Our target is an antitoxin Xre/MbcA/ParS toxin-binding domain-containing protein from Alphaproteobacteria, and the chain we work with may be only one domain of it. Here is its sequence: MMAEQRQERDEAAEPEIPAAEMQRIVRDMMDRQYRQVLDEPVPALGDKTPRQAVRTKAGRAQVVEWLKYLENGTAKSGNEQMAGYSFAWMWEELGAAGLRQ

Where does the binder sit? Mostly along a target helix running from about Glu21 to Val37, which offers greasy side chains (Met22, Ile25, Val26, Met29, Met30) interspersed with charged and polar ones (Glu21, Asp28, Arg32, Gln33, Gln36). Around it lie the loop residues Pro15 to Pro18, Pro43 and Asp47, and a further patch that includes Tyr69, Leu70, Gly73, Asn79, Gln81 and Met82. Everything that follows, structures and outcomes alike, is computed, not measured: each design is judged on its modelled complex and how well the modelled interface scores.

The binder is a small protein of 94 residues, built from three helices, and it starts as: QNEDVKEIKIEIKKAKKAIVKAIKKFKKEKKKKKKIGKKLKKKLIKEIAEIIDPVKKILKKKIKEFGGDQKDFLQKMLHEFKKYIFDIIAEELQ

Each design below changes the best design so far, and a swap is kept only if the result ranks higher. Let us begin on the binder's third helix. Lys71 rests against the target's Pro43 and forms a salt bridge with its Asp47. What happens to predicted affinity with Lys71→Leu? It falls, and by a wide margin. The new complex is not predicted with confidence, so Leu71's contacts can't be read. A likely reason is charge: leucine can't pair with Asp47. Lys71 stays.

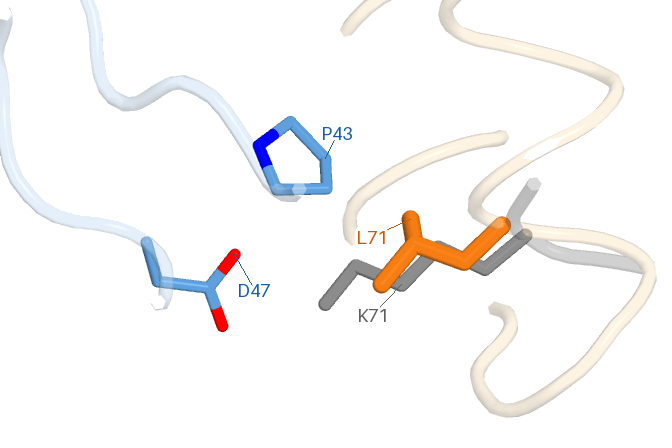
Lys71→Leu on the binder, with the target's Pro43 and Asp47; the old side chain is gray, the new one orange and the target's residues blue. Each close-up shows one of several predicted models, with close polar atoms joined by dashes; the discussion ignores those that don't recur across predictions.

Now the second helix, where Leu44 lies against the target's Met29. How would you rate Leu44→Phe: positive, negative or null for affinity? Negative, most likely. Here too the model gives no trustworthy placement. Phenylalanine is bulkier than leucine, and perhaps the extra size fits poorly, but the contacts can't confirm it. Leu44 stays.

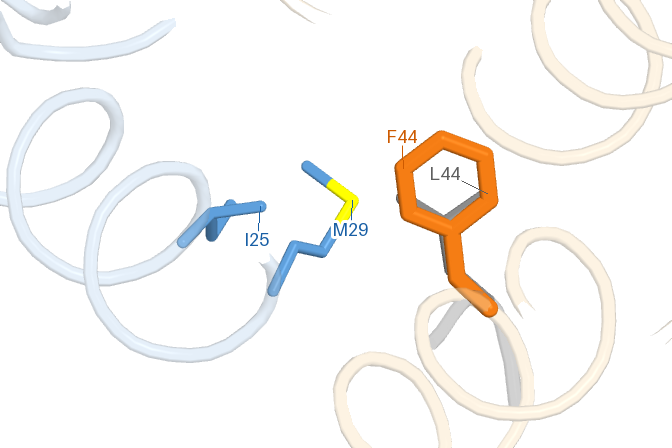
Leu44→Phe on the binder, with the target's Ile25 and Met29.

Near the end of the third helix, Ala90 makes only slight contact with the target's Met22, Val26, Asn79 and Gln81. A basic question, then: what does Ala90→Ile do to affinity for the target? It raises it, according to the prediction. Ile90 now presses on Val26, Asn79 and Gln81. Elsewhere the binder's Asp53 gains a hydrogen bond to Gln36, while its Asp87 loses one to Ser77. The simplest inference is size: a larger greasy side chain covers surface that alanine leaves open. This becomes the best design so far.

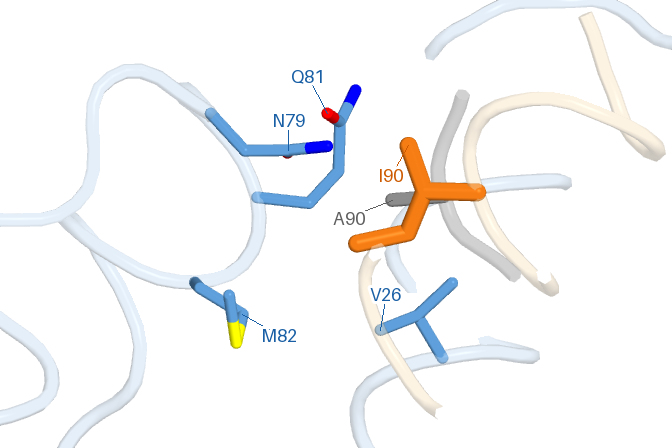
Ala90→Ile on the binder, with the target's Val26, Asn79, Gln81 and Met82.

What if two positions change at once, Ile36→Phe + Ile45→Trp? Ile36, in a loop, touches the target's Ile17 and Glu21; Ile45, on the second helix, touches Asp28 and Met29. Predicted affinity falls. Phe36 keeps no steady contact, while Trp45 reaches Ile25, Met29 and Arg32. The binder's Lys30 and Lys31 both lose their bonds to Glu16, and Ile48 comes away from Met29. Trp45 has plenty to touch, so the loss may lie in the contacts given up around it, but the pair can't be split. Neither swap is kept.

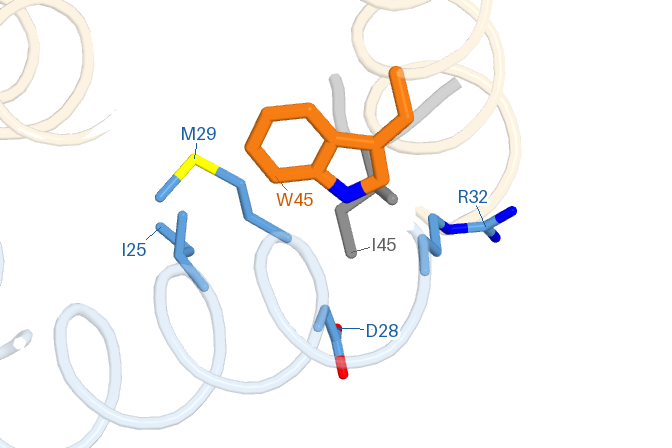
Ile45→Trp on the binder, with the target's Ile25, Asp28, Met29 and Arg32.

Consider next a loop residue, Lys34, which has no steady contact with the target. Is Lys34→Gly positive, negative or null for affinity? Null, most likely. Gly34 touches nothing either, which fits. The nearby Lys31 loses its salt bridge with Glu16, with no visible cost in the prediction. Lys34 stays.

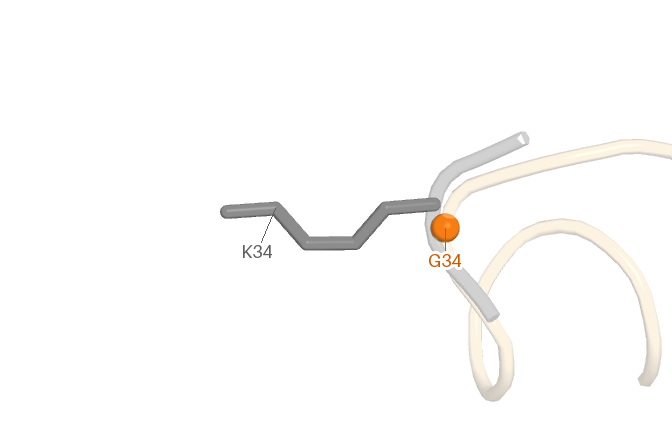
Lys34→Gly on the binder, with no target residue close enough to be drawn.

Back to the second helix, for Ile45→Trp + Ile48→Met. Ile45 touches the target's Asp28 and Met29, and Ile48 also rests on Met29. What does the pair do to affinity? Reduces it, and the predicted drop is large. The model finds no reliable pose, so no new contacts can be described. Both swaps alter the side chains facing Met29, but which one does the harm is unknown. Both isoleucines stay.

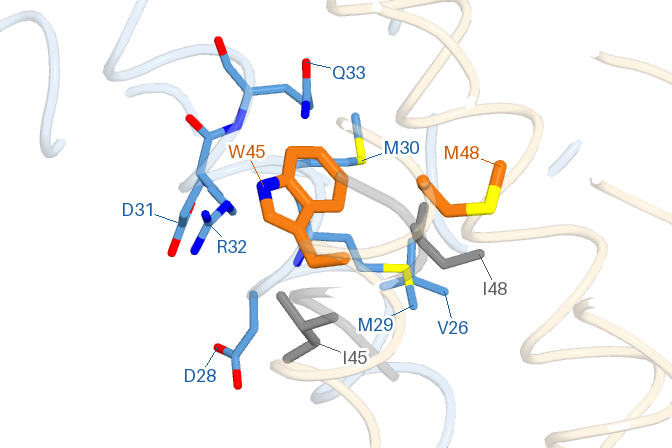
Ile45→Trp + Ile48→Met on the binder, laid onto the earlier design's pose, with the target's Val26, Asp28, Met29, Met30, Asp31, Arg32 and Gln33.

On the third helix, Phe86 sits among the target's Met29, Met30, Gln33 and Met82. What change in predicted affinity follows from Phe86→Met? A steep fall. Met86 still meets the three methionines but no longer Gln33, and the binder's Asp53 loses its hydrogen bonds to Gln33 and Gln36. Methionine is greasy and fairly long, so what it most obviously lacks is the aromatic ring; that is probably what counts. Phe86 stays.

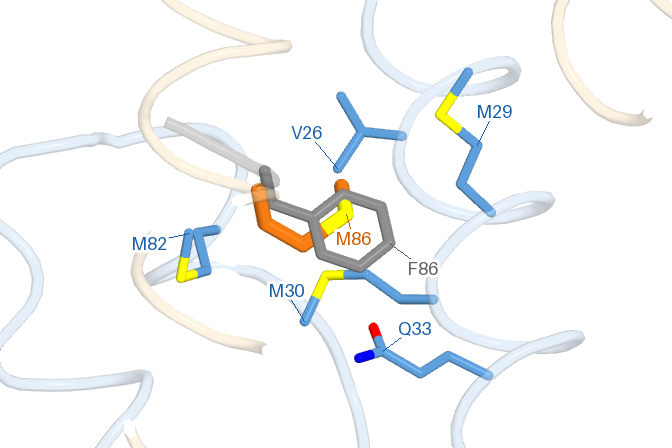
Phe86→Met on the binder, with the target's Val26, Met29, Met30, Gln33 and Met82.

That same Asp53, on the second helix, hydrogen-bonds to the target's Gln33 and Gln36. How does Asp53→Gln rate? Null, most likely. Gln53 only grazes Gln36, so both hydrogen bonds go, yet the prediction hardly moves. It seems they contribute little here. Asp53 stays for now.

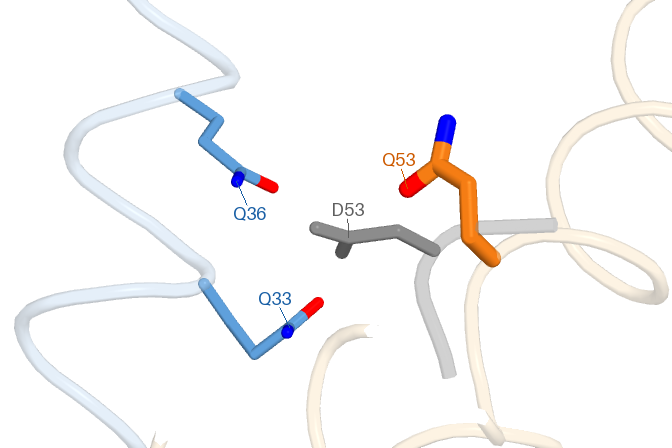
Asp53→Gln on the binder, with the target's Gln33 and Gln36.

On the first helix, Phe26 covers the target's Ile17 and Ile25. What does Phe26→Met do to affinity? Reduces it, the model suggests. Met26 has only a light touch on Ile17 and none on Ile25, and Lys31's salt bridge with Glu16 is lost as well. Giving up the aromatic ring probably leaves this greasy patch less well covered. Phe26 stays.

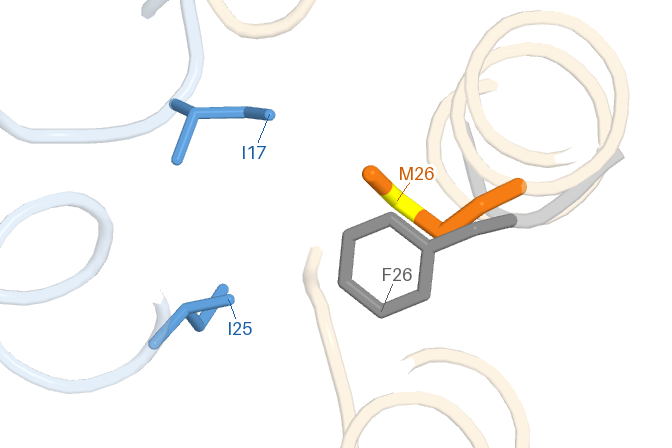
Phe26→Met on the binder, with the target's Ile17 and Ile25.

Ala49, on the second helix, lies against the target's Arg32. What happens to predicted affinity with Ala49→Ser? It holds steady. Ser49 does add a hydrogen bond to Arg32, but Lys31 loses its salt bridge with Glu16 and Asp53 its hydrogen bond to Gln33. One gain among such losses may simply even out. Ala49 stays.

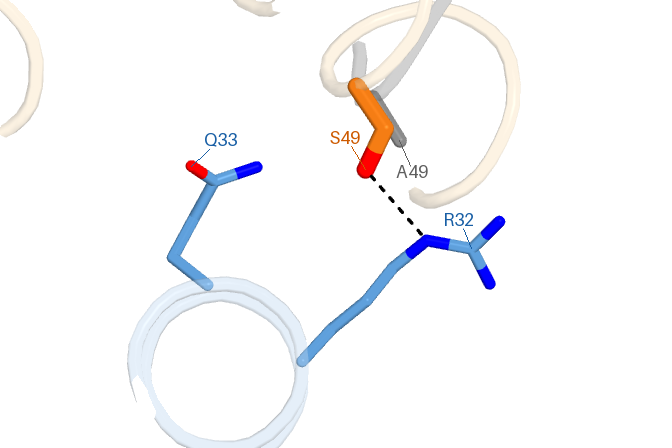
Ala49→Ser on the binder, with the target's Arg32 and Gln33.

Same alanine, same Arg32, a different side chain: is Ala49→Glu positive, negative or null? Positive, most likely. Glu49 forms a salt bridge with Arg32, and Ile45 now touches that arginine too. This comes despite the loss of Lys31's salt bridge with Glu16 and of Asp53's hydrogen bonds to Gln33 and Gln36. The likely reason is charge, a negative side chain meeting a positive one. This is now the best design so far.

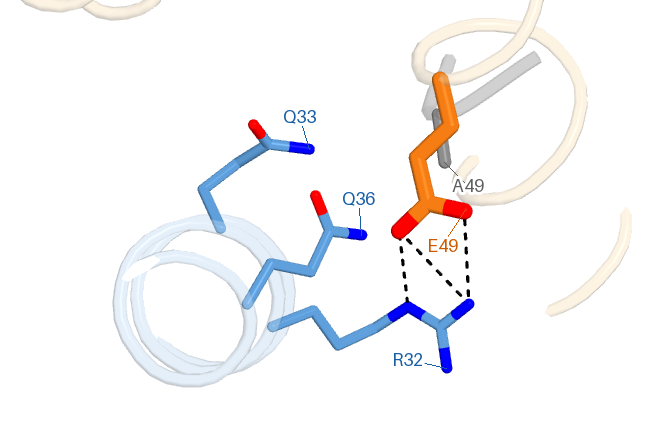
Ala49→Glu on the binder, with the target's Arg32, Gln33 and Gln36.

With Glu49 in place, return to Phe86, still set among Met29, Met30, Gln33 and Met82. What does Phe86→Val do to affinity for the target? Lowers it sharply, by the prediction. No confident pose emerges, so the contacts are silent. Valine is both smaller than phenylalanine and without a ring, and either could matter. Phe86 stays.

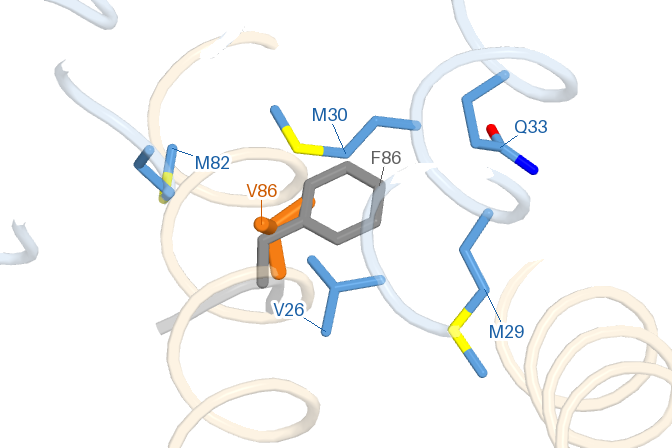
Phe86→Val on the binder, laid onto the earlier design's pose, with the target's Val26, Met29, Met30, Gln33 and Met82.

What about Lys33→Arg + Phe86→Met? Lys33 is a loop residue with no steady contact, and Phe86 has the neighbors just listed. Predicted affinity falls. Arg33 touches nothing steadily either. Met86 reaches Val26 and the three methionines but not Gln33. The lost ring is the likelier cause, though the two swaps came together. Neither is kept.

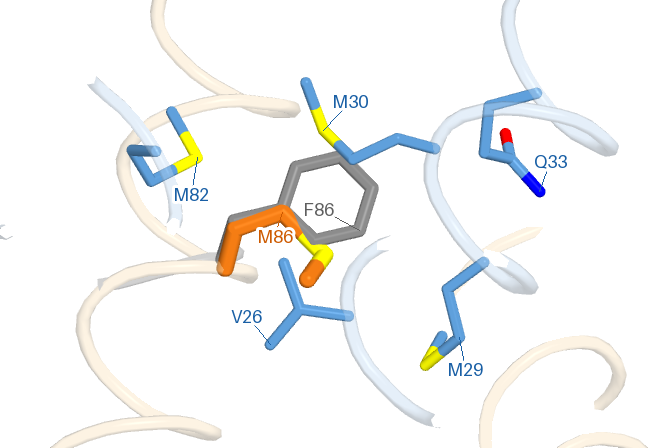
Phe86→Met on the binder, with the target's Val26, Met29, Met30, Gln33 and Met82.

Now Asp53→Gln + Lys83→Leu. In the current model Asp53 has no steady contact, while Lys83, on the third helix, touches the target's Met82 and hydrogen-bonds to the backbone of Gly73. How would you rate the pair? Positive, most likely. Gln53 still touches nothing steadily; Leu83 lies against Gly73 and Met82. His79 and Asp87 gain hydrogen bonds to Tyr34 and Asn79, and Phe86 reaches Tyr34, while Leu44, Ile52 and Ile89 each lose a contact. A greasy side chain beside Met82 is a plausible reason, and Asp53→Gln alone made no difference earlier, but Lys83→Leu has not been tried by itself. Both swaps carry forward in the new best design so far.

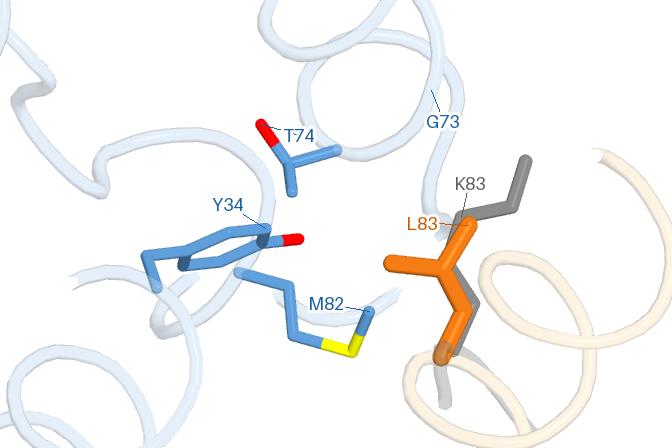
Lys83→Leu on the binder, with the target's Tyr34, Gly73, Thr74 and Met82.

Phe86 now touches Tyr34 as well as Met29, Met30, Gln33 and Met82. In this setting, what does Phe86→Val do to affinity? Reduces it, the prediction says. Val86 keeps only Met30 and Met82. Ile45 gains Asp28 and Ile89 gains Met29, apparently not enough to compensate. The smaller, ringless side chain simply covers less. Phe86 stays.

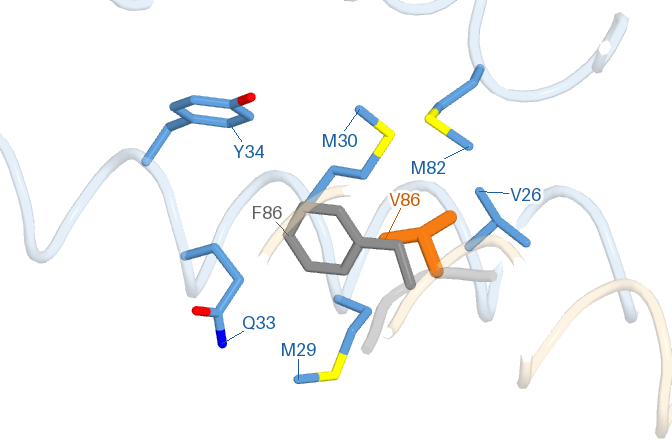
Phe86→Val on the binder, with the target's Val26, Met29, Met30, Gln33, Tyr34 and Met82.

On the second helix, Lys41 touches the target's Ile25 and forms a salt bridge with Asp28. What change in predicted affinity does Lys41→Leu bring? A fall. Leu41 still lies on Ile25, but the salt bridge is gone; Lys27 also leaves Ile17 and Phe86 leaves Tyr34, while Ile89 gains Met29. The lost charge pairing is the likeliest reason. Lys41 stays.

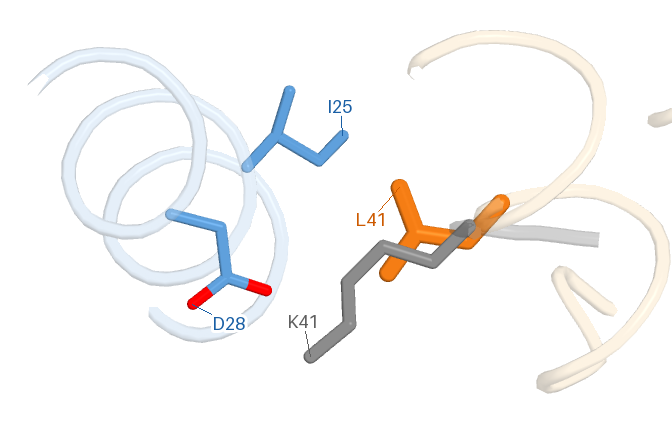
Lys41→Leu on the binder, with the target's Ile25 and Asp28.

Next, Phe66→Ala + Gln75→Glu. Phe66 is a loop residue with no steady contact; Gln75, on the third helix, rests on the target's Pro43. Positive, negative or null? Positive, most likely. Yet Ala66 touches nothing steadily, Glu75 still rests on Pro43, and His79 even loses its hydrogen bond to Tyr34. The contacts don't explain the gain, and nothing separates the two swaps. Both are carried into the new best design so far.

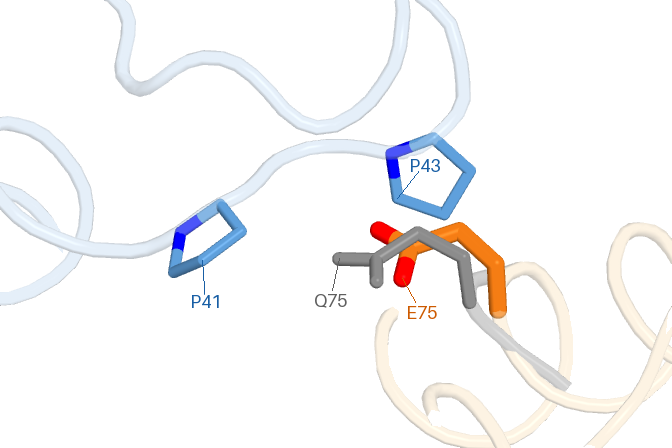
Gln75→Glu on the binder, with the target's Pro41 and Pro43.

What, then, does Asp72→Leu + Phe86→Val do to affinity? Asp72, on the third helix, has no steady contact; Phe86 touches Met29, Met30, Gln33, Tyr34 and Met82. The pair reduces it, as modelled. Leu72 finds Pro43, and Val86 touches Val26, Met30 and Met82. Glu75 gains a hydrogen bond to the backbone of Ala44, and His79 gains contact with Tyr34, but Glu49 leaves Met29 and Ile90 leaves Met82. The smaller side chain at 86 may be to blame, though this pair can't prove it. Neither swap is kept.

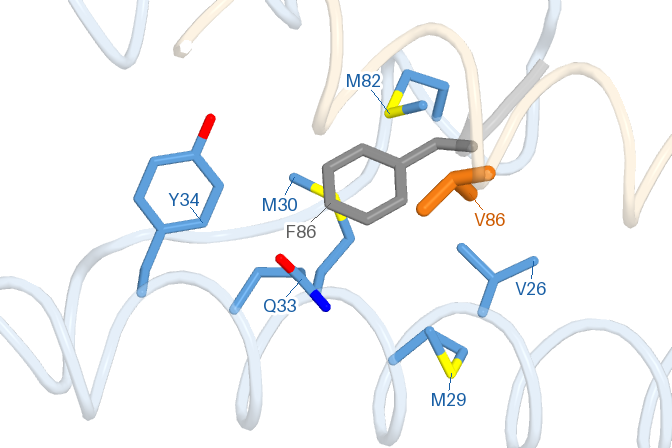
Phe86→Val on the binder, with the target's Val26, Met29, Met30, Gln33, Tyr34 and Met82.

And Phe86→Val by itself, with the same five neighbors at stake? Predicted affinity falls. Val86 again meets Val26, Met30 and Met82, and gives up Met29, Gln33 and Tyr34. New hydrogen bonds appear, from Glu49 to Gln36, from His79 to Tyr34 and from the backbone of Lys82 to Gln33, while Lys56 and Asp87 each lose one and Leu83 leaves Gly73. Valine's smaller size and missing ring remain the likely reason. Phe86 stays.

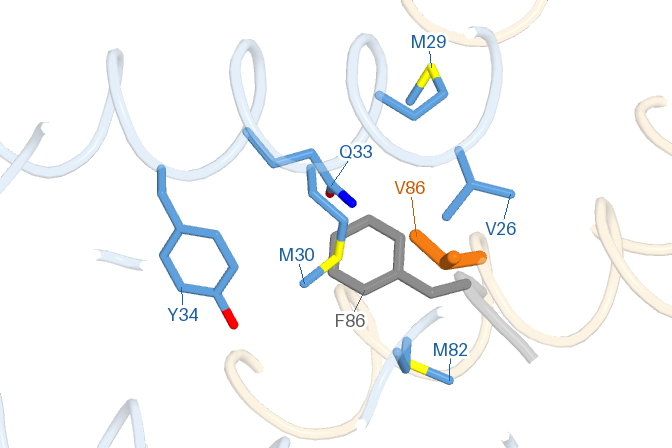
Phe86→Val on the binder, with the target's Val26, Met29, Met30, Gln33, Tyr34 and Met82.

So which design finishes on top? The one carrying Ala49→Glu, Asp53→Gln, Phe66→Ala, Gln75→Glu, Lys83→Leu and Ala90→Ile, predicted to be far better than the start, with a confidently modelled interface: QNEDVKEIKIEIKKAKKAIVKAIKKFKKEKKKKKKIGKKLKKKLIKEIEEIIQPVKKILKKKIKEAGGDQKDFLEKMLHEFKLYIFDIIIEELQ

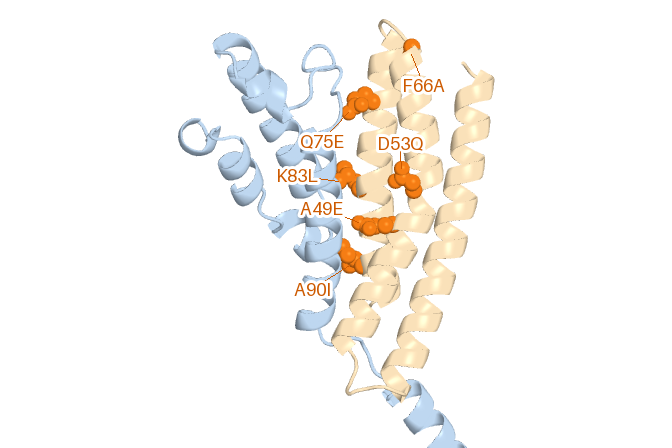
The whole final complex, with the target pale blue, the binder pale orange and the side chains that differ from the start shown as orange spheres.

What does this target seem to want from a binder? The predictions favor an aromatic side chain at binder position 86, facing Met29, Met30, Gln33, Tyr34 and Met82: neither methionine nor valine has served there in any setting tried. They favor phenylalanine over methionine at 26, against Ile17 and Ile25, and isoleucine over alanine at 90, beside Val26, Asn79 and Gln81. Leucine at 83, near Gly73 and Met82, looks promising, though it was only tried alongside Asp53→Gln.

Charge matters at the edges. The predictions favor lysine at 41 for Asp28 and at 71 for Asp47, and glutamate at 49 for Arg32, where serine brought no gain. Leucine in place of either lysine is best avoided, as is phenylalanine at 44. Tryptophan at 45 looks risky, but it was only tested in pairs. Positions 34 and 53 appear tolerant in the single swaps tried, and the gain from Phe66→Ala + Gln75→Glu remains unexplained. Whether any of these designs truly binds is still unknown.